# Mutating a nanobody against a DUF3055 domain-containing protein

Target, a DUF3055 domain-containing protein from Alicyclobacillaceae: MQDDALMYEELESTETRYVGYIGEKDRLDFVITRTAHFYGKKLVACLQTRRIAILDANEAEDPELLVELFDIDTHEAYSLANFLSGRLSV

Starting nanobody binder (both chains are numbered sequentially): QVQLQESGGGLVQAGGSLRLSCAGSGRISDWLAVAWFRQAPGKEREFVSSIDIKSGDTVYRDSVKGRFTIARDNAANAVYLQMNSLKPEDTAVYYCAAATPGHLGFYWGQGTQVTVSS

Co-folded model of the target and the binder:
């Protein structure tokens, strides 16, 4: 009787943006989903590093947090912080 | 599967101009972006400029703003980089790179040499 391990389910229609960032040496593709599920934070995936985070614009201003969340090069994180925080503010 | 070829490089005196062209084996209208990078001897490859194929929006490295212009030419199925007011520090091999939906890395061209003499 363990065929259904459903803990919870929520259905939501969402707006998702695909955003390409070209850094100093690399291409990074972000998938950003606007959702009510995370109380104003967005679901953000980096396709190249296969990392996903729940994040708002203020958090994205911190380059060290972006390195940790998205497993990206430290050099990319500083320029990316300004870019990503801007995309998360819209 | 995308093949890129740069052309238009050469030797030019400081203050001069060159136009680089990047032609691709597929339809550029199907791509996400085209970028130019450059690499000087003994240095790491660096971003120069990019164009968002759908929107036409452009980005420039600070050191080339106002001197370089990236644009697409749909009729020629190409992207070009107009380089004006060239400086010796612009000397490098220039590479075009394409971002496409089906591939998470850039496709790269073979490179074209730009040499700016004083």

All structures and binding effects here are computed, not observed in experiments.

## L104F

Q: What consequence does L104F have for binding to the target?

A: Predicted binding becomes weaker than for the starting design, which is the running best. In the binder's CDR3 loop, L104 rests against target L47 and makes a backbone hydrogen bond to target Q48. The mutant has no reliable modelled placement, so a poor fit for the larger ring is only an inference.

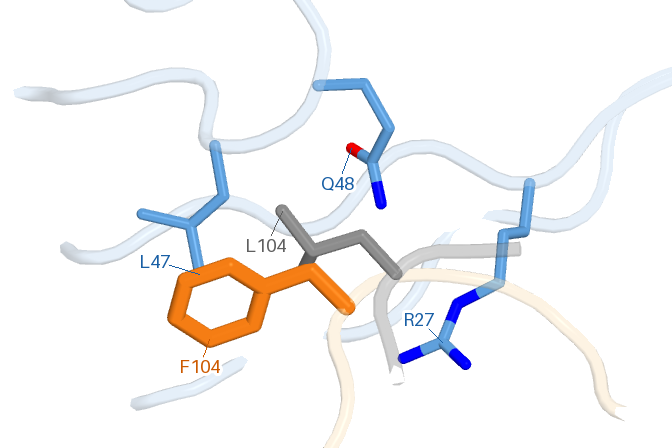
L104F with the old side chain in gray, the new one in orange, and target R27, L47 and Q48 in blue. These views use one predicted model apiece and draw its polar contacts as dashes; the text goes by what most predictions agree on, which may be fewer bonds.

## A33D + T100W

Q: Is A33D + T100W expected to increase affinity?

A: No; a large decrease is expected. Binder A33, in CDR1, has no lasting target contact, while T100, in CDR3, makes a backbone hydrogen bond to target R27. The mutant's position is uncertain, and either the new charge or the added bulk could be responsible.

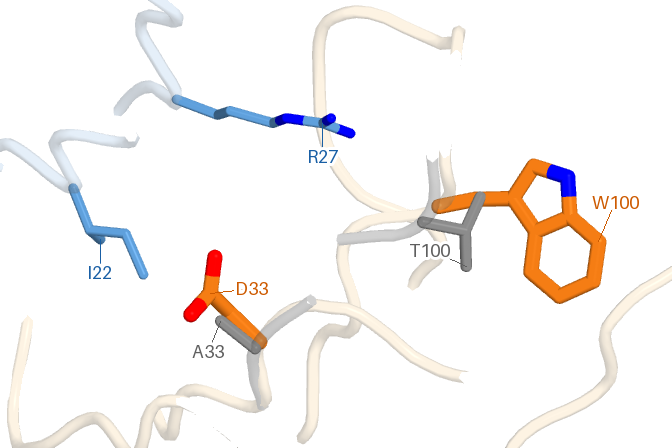
A33D + T100W overlaid on the earlier pose, with target I22 and R27.

## A99D

Q: Does A99D raise binding?

A: It doesn't; it lowers predicted binding sharply. The methyl group of binder A99, in CDR3, lies against target R27. Aspartate might seem a natural partner for arginine, yet no convincing complex emerges. The spot may be too tight, or too near the negative charge of target D29.

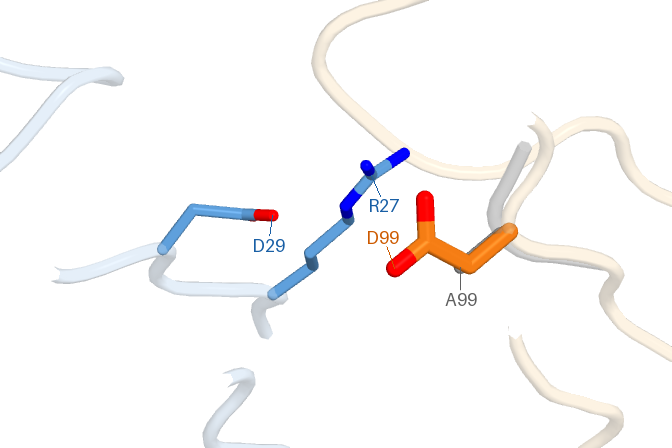
A99D overlaid on the earlier pose, with target R27 and D29.

## S50E + T100P

Q: Would S50E + T100P help or hurt the interaction?

A: Hurt, and badly, by prediction. Binder S50, in CDR2, grazes target I22, and T100 has its backbone bond to target R27. Glutamate brings charge toward a hydrophobic residue and proline constrains the loop. Either might explain why the mutant cannot be placed reliably.

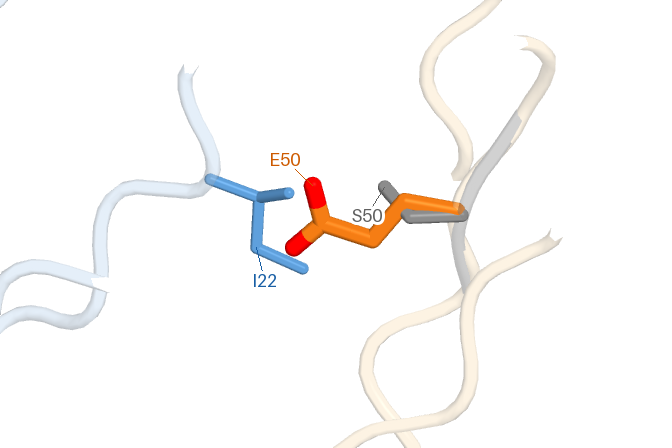
S50E overlaid on the earlier pose, with target I22.

## F106H

Q: Any binding penalty from F106H?

A: Yes, a large predicted penalty. Binder F106, in CDR3, nestles against target I22, D26 and R27, whereas histidine leaves the binding mode unresolved. A smaller, more polar ring probably covers this patch less well.

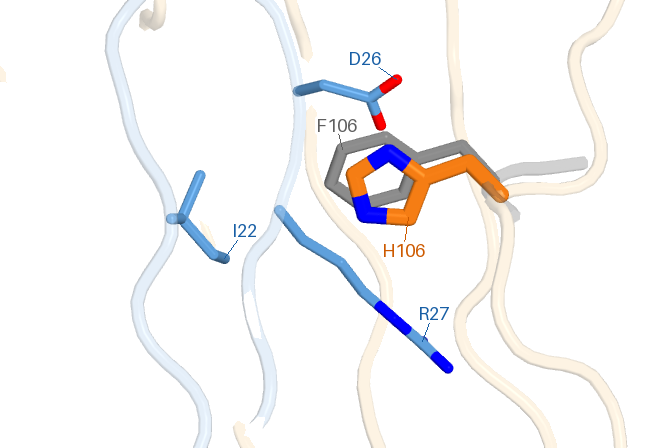
F106H with target I22, D26 and R27.

## A33P + L104M

Q: What does A33P + L104M do to binding?

A: Modelled binding becomes weaker. Binder A33 has no stable partner to lose, while L104 meets target L47 and Q48, contacts that cannot be confirmed for methionine. Proline may distort CDR1, or the flexible methionine may fit less snugly than leucine.

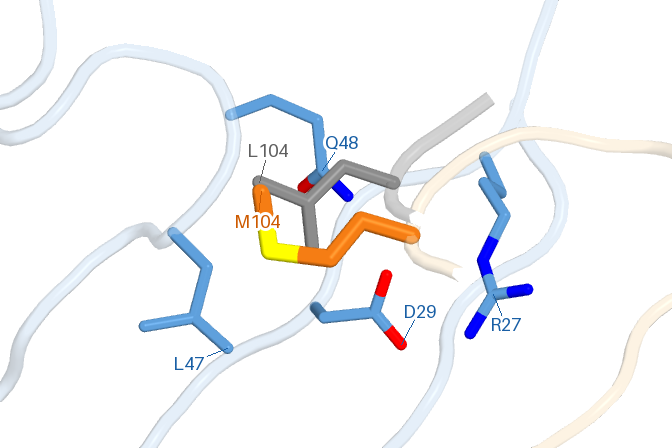
L104M with target R27, D29, L47 and Q48.

## A99D + F106E

Q: Is A99D + F106E expected to increase affinity?

A: No; a steep decrease is expected. Two nonpolar binder side chains that touch target R27 become acids, and no dependable complex results. A99D is already very costly alone, so the share due to F106E is unknown.

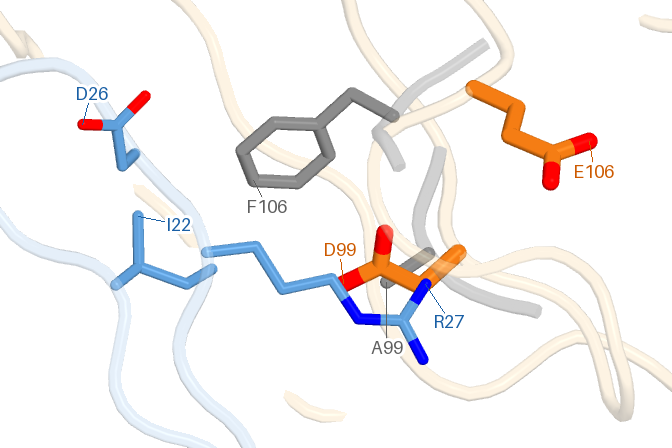
A99D + F106E overlaid on the earlier pose, with target I22, D26 and R27.

## L104Q

Q: Does L104Q raise binding?

A: It doesn't; computed binding falls. Glutamine puts a polar amide where the binder's leucine meets target L47. The mutant's placement is doubtful, but losing that hydrophobic pairing is a plausible cause.

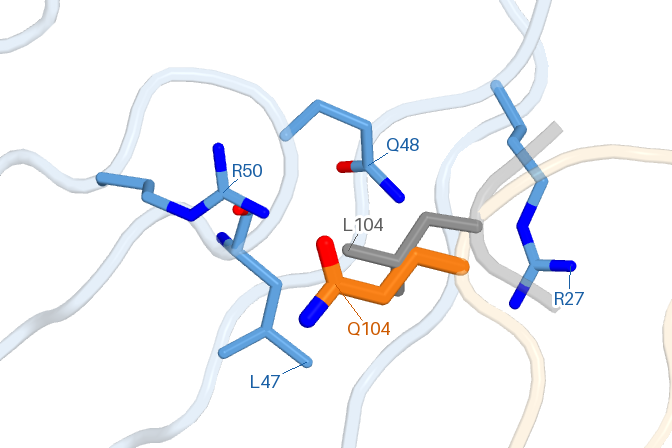
L104Q with target R27, L47, Q48 and R50.

## S55D + T100V

Q: Would S55D + T100V help or hurt?

A: Neither, really; predicted binding is about the same. Binder position 55, in CDR2, makes no sustained contact with either residue in place. V100 only brushes target R27, where T100 makes a backbone hydrogen bond, suggesting that this bond is dispensable. The starting design remains the running best.

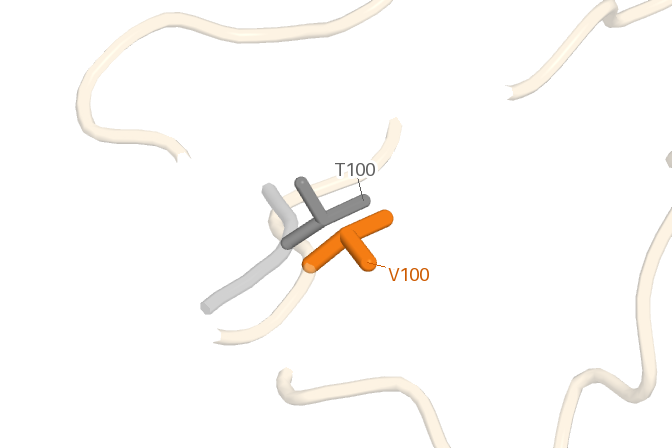
T100V, with no target residue near enough to draw.

## L104Y + F106R

Q: Any binding penalty from L104Y + F106R?

A: Yes, a penalty is predicted. The binder gives up the leucine on target L47 and the phenylalanine on target I22, D26 and R27, and its orientation becomes unclear. Tyrosine may be too bulky, or the new arginine may repel target R27.

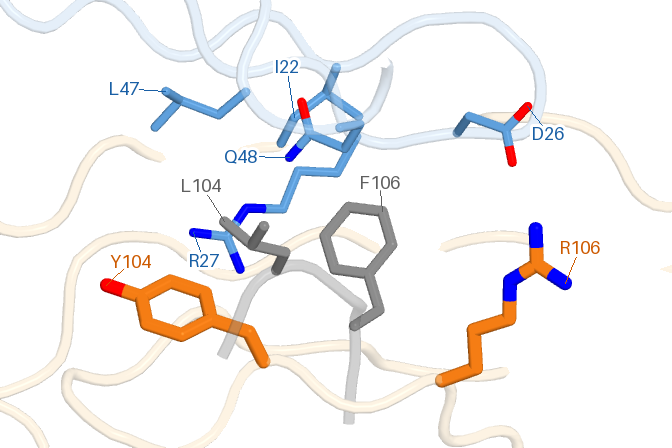
L104Y + F106R overlaid on the earlier pose, with target I22, D26, R27, L47 and Q48.

## D52N + A99G

Q: What consequence does D52N + A99G have for binding?

A: Predicted binding becomes stronger, and this mutant is now the running best. Binder position 52, in CDR2, has no regular contact before or after, and G99 touches target R27 more lightly than alanine does.

The new contacts appear in the binder's framework: F37 meets target E24 and R45 forms a salt bridge with target D26, although E46 also approaches the like charge of target E24. Glycine may let the binder settle differently, but neither mutation is tested alone.

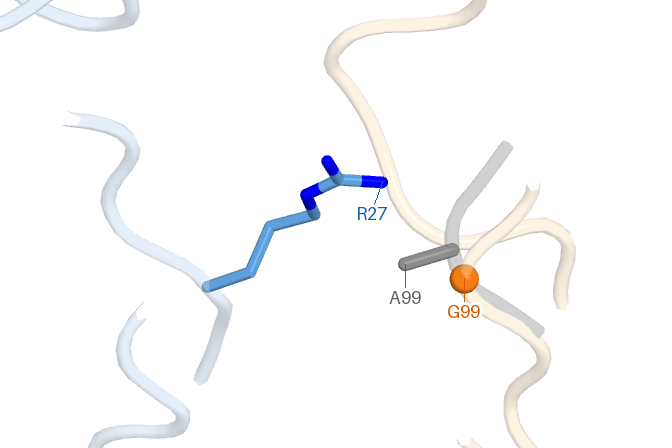
A99G with target R27.

## L32R

Q: Is L32R expected to increase affinity?

A: Yes, an increase is expected, and L32R joins the running best. Neither leucine nor arginine at this binder CDR1 position touches the target consistently, so the contacts do not explain the gain.

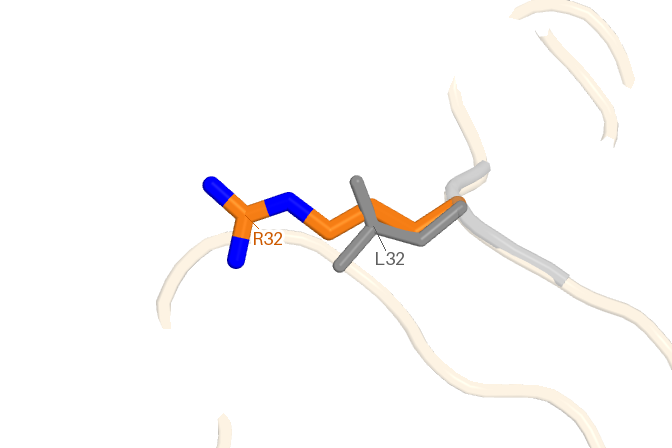
L32R, with no target residue near enough to draw.

## T100V + G105D

Q: Does T100V + G105D raise binding?

A: It does, by prediction, and both mutations are carried forward. Binder position 100 now only skims target R27, whether as threonine or valine. Binder D105 keeps glycine's backbone hydrogen bond to that arginine and adds a negative charge nearby. Attraction between them is plausible, though no salt bridge appears and the two mutations are not separated.

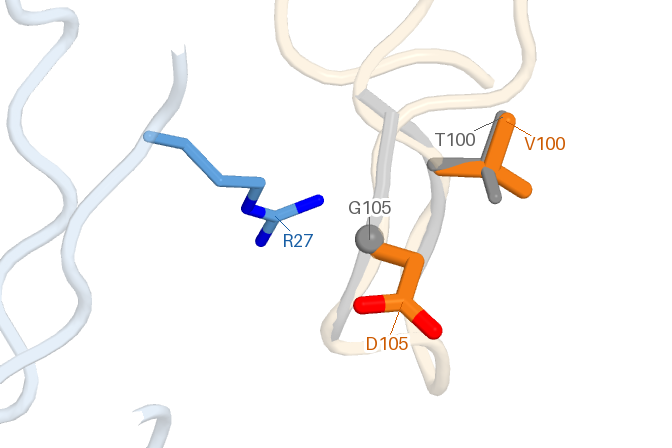
T100V + G105D with target R27.

## L104F + F106Y

Q: Would L104F + F106Y help or hurt?

A: Hurt, with a large modelled loss. In the running best, L104 lies against target D29 and L47 and makes backbone hydrogen bonds to target R27 and Q48, while F106 covers target I22, D26 and R27. Enlarging both leaves no trustworthy pose, perhaps through crowding. L104F is unfavorable in the starting design, so tyrosine's hydroxyl cannot be singled out.

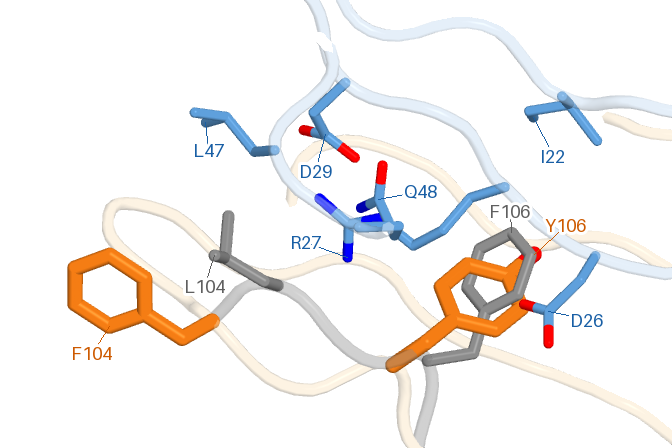
L104F + F106Y overlaid on the earlier pose, with target I22, D26, R27, D29, L47 and Q48.

## L104I + D105N

Q: Any binding penalty from L104I + D105N?

A: Yes, a heavy one is predicted. Isoleucine moves the branch point of the side chain facing target D29 and L47, and asparagine removes the charge beside target R27. Both changes look conservative, yet the mutant finds no clear seat. Shape, charge or both may matter.

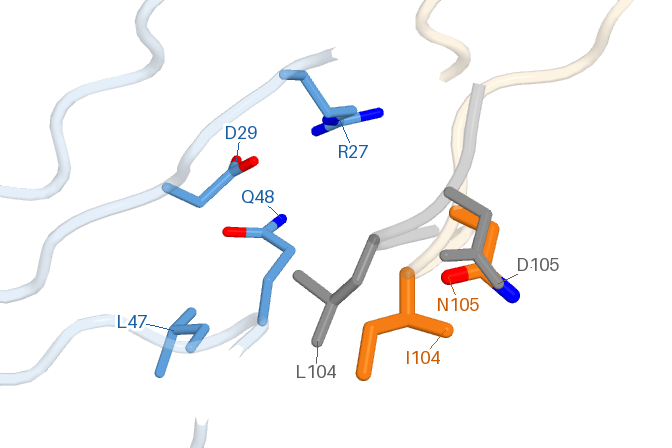
L104I + D105N overlaid on the earlier pose, with target R27, D29, L47 and Q48.

## H103E + F106Q

Q: What does H103E + F106Q do to binding?

A: Computed binding becomes much weaker. Binder H103 makes a backbone hydrogen bond to target R27, which the F106 ring also touches. The mutant's contacts cannot be established. Losing the ring is a likely cause, given F106H, but H103E may contribute.

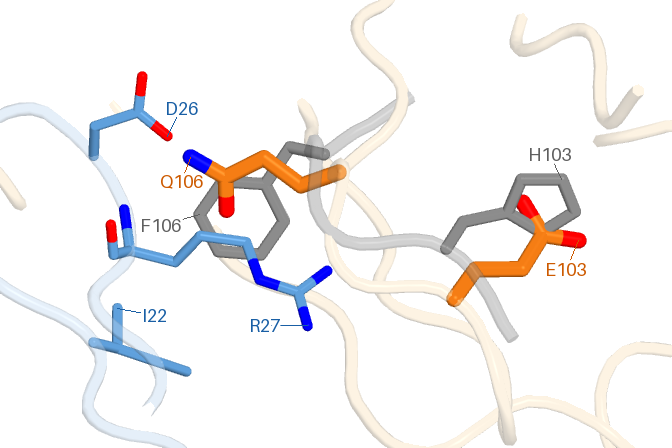
H103E + F106Q overlaid on the earlier pose, with target I22, D26 and R27.

## A35V + D105E

Q: Is A35V + D105E expected to increase affinity?

A: No; little change is expected, and the running best stands. At binder position 35, in CDR1, valine leans on target I22 as alanine does. Binder E105 loses the backbone bond to target R27 and hardly reaches it, but keeps the negative charge. Both mutations may be tolerated, or their effects may cancel.

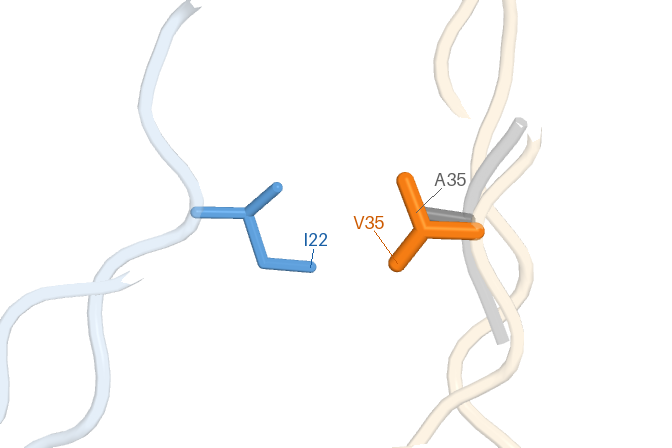
A35V with target I22.

## D105R

Q: Does D105R raise binding?

A: It doesn't; it greatly lowers predicted binding. The binder's aspartate has a backbone bond to target R27, whereas arginine yields no well-defined complex. Repulsion between the two arginines is a reasonable inference.

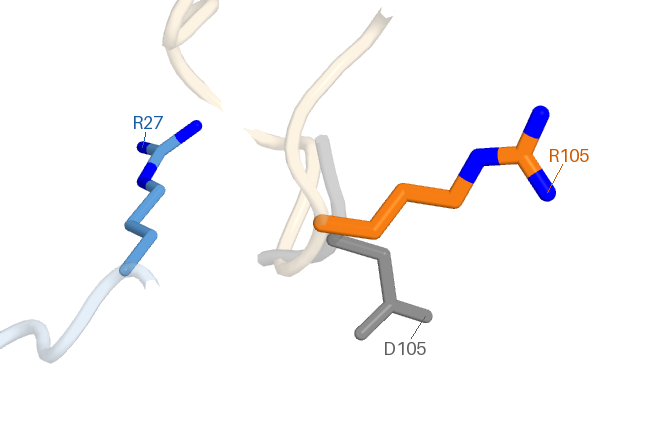
D105R with target R27.

## The overall best design

The best design carries L32R + D52N + A99G + T100V + G105D. It is predicted to bind far better than the start, with a confidently modelled interface.

Final sequence: QVQLQESGGGLVQAGGSLRLSCAGSGRISDWRAVAWFRQAPGKEREFVSSINIKSGDTVYRDSVKGRFTIARDNAANAVYLQMNSLKPEDTAVYYCAAGVPGHLDFYWGQGTQVTVSS

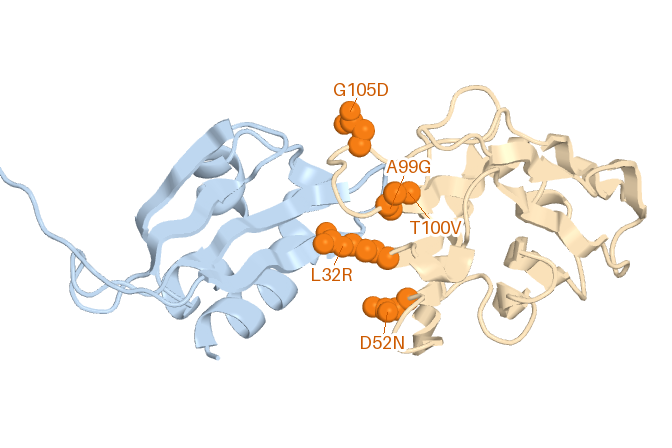
The whole final complex, with the target pale blue, the binder pale orange and the mutated side chains as orange spheres.

## What this target wants from a binder

The predictions favor a CDR3 whose residues 103 to 105 hold target R27 through backbone hydrogen bonds. They favor leucine at binder position 104, against target D29 and L47, and phenylalanine at 106, against target I22, D26 and R27. An acid appears to suit binder position 105, and a very small residue position 99. Binder R32 helps for unexplained reasons, while N52 and V100 have no separately established benefit.

The binder's framework supplies much of the remaining modelled interface, though it goes unmutated. Its aromatic F37 and F47 together cover target I22, E24 and K25, aided at I22 by a small hydrophobic residue at CDR1 position 35. Binder E44, R45 and R61 form salt bridges with target K25, D26 and E24, respectively.

In the binder, the predictions argue against aspartate at 99, arginine at 105, and replacing L104 or F106: every mutant that changes either one fares worse.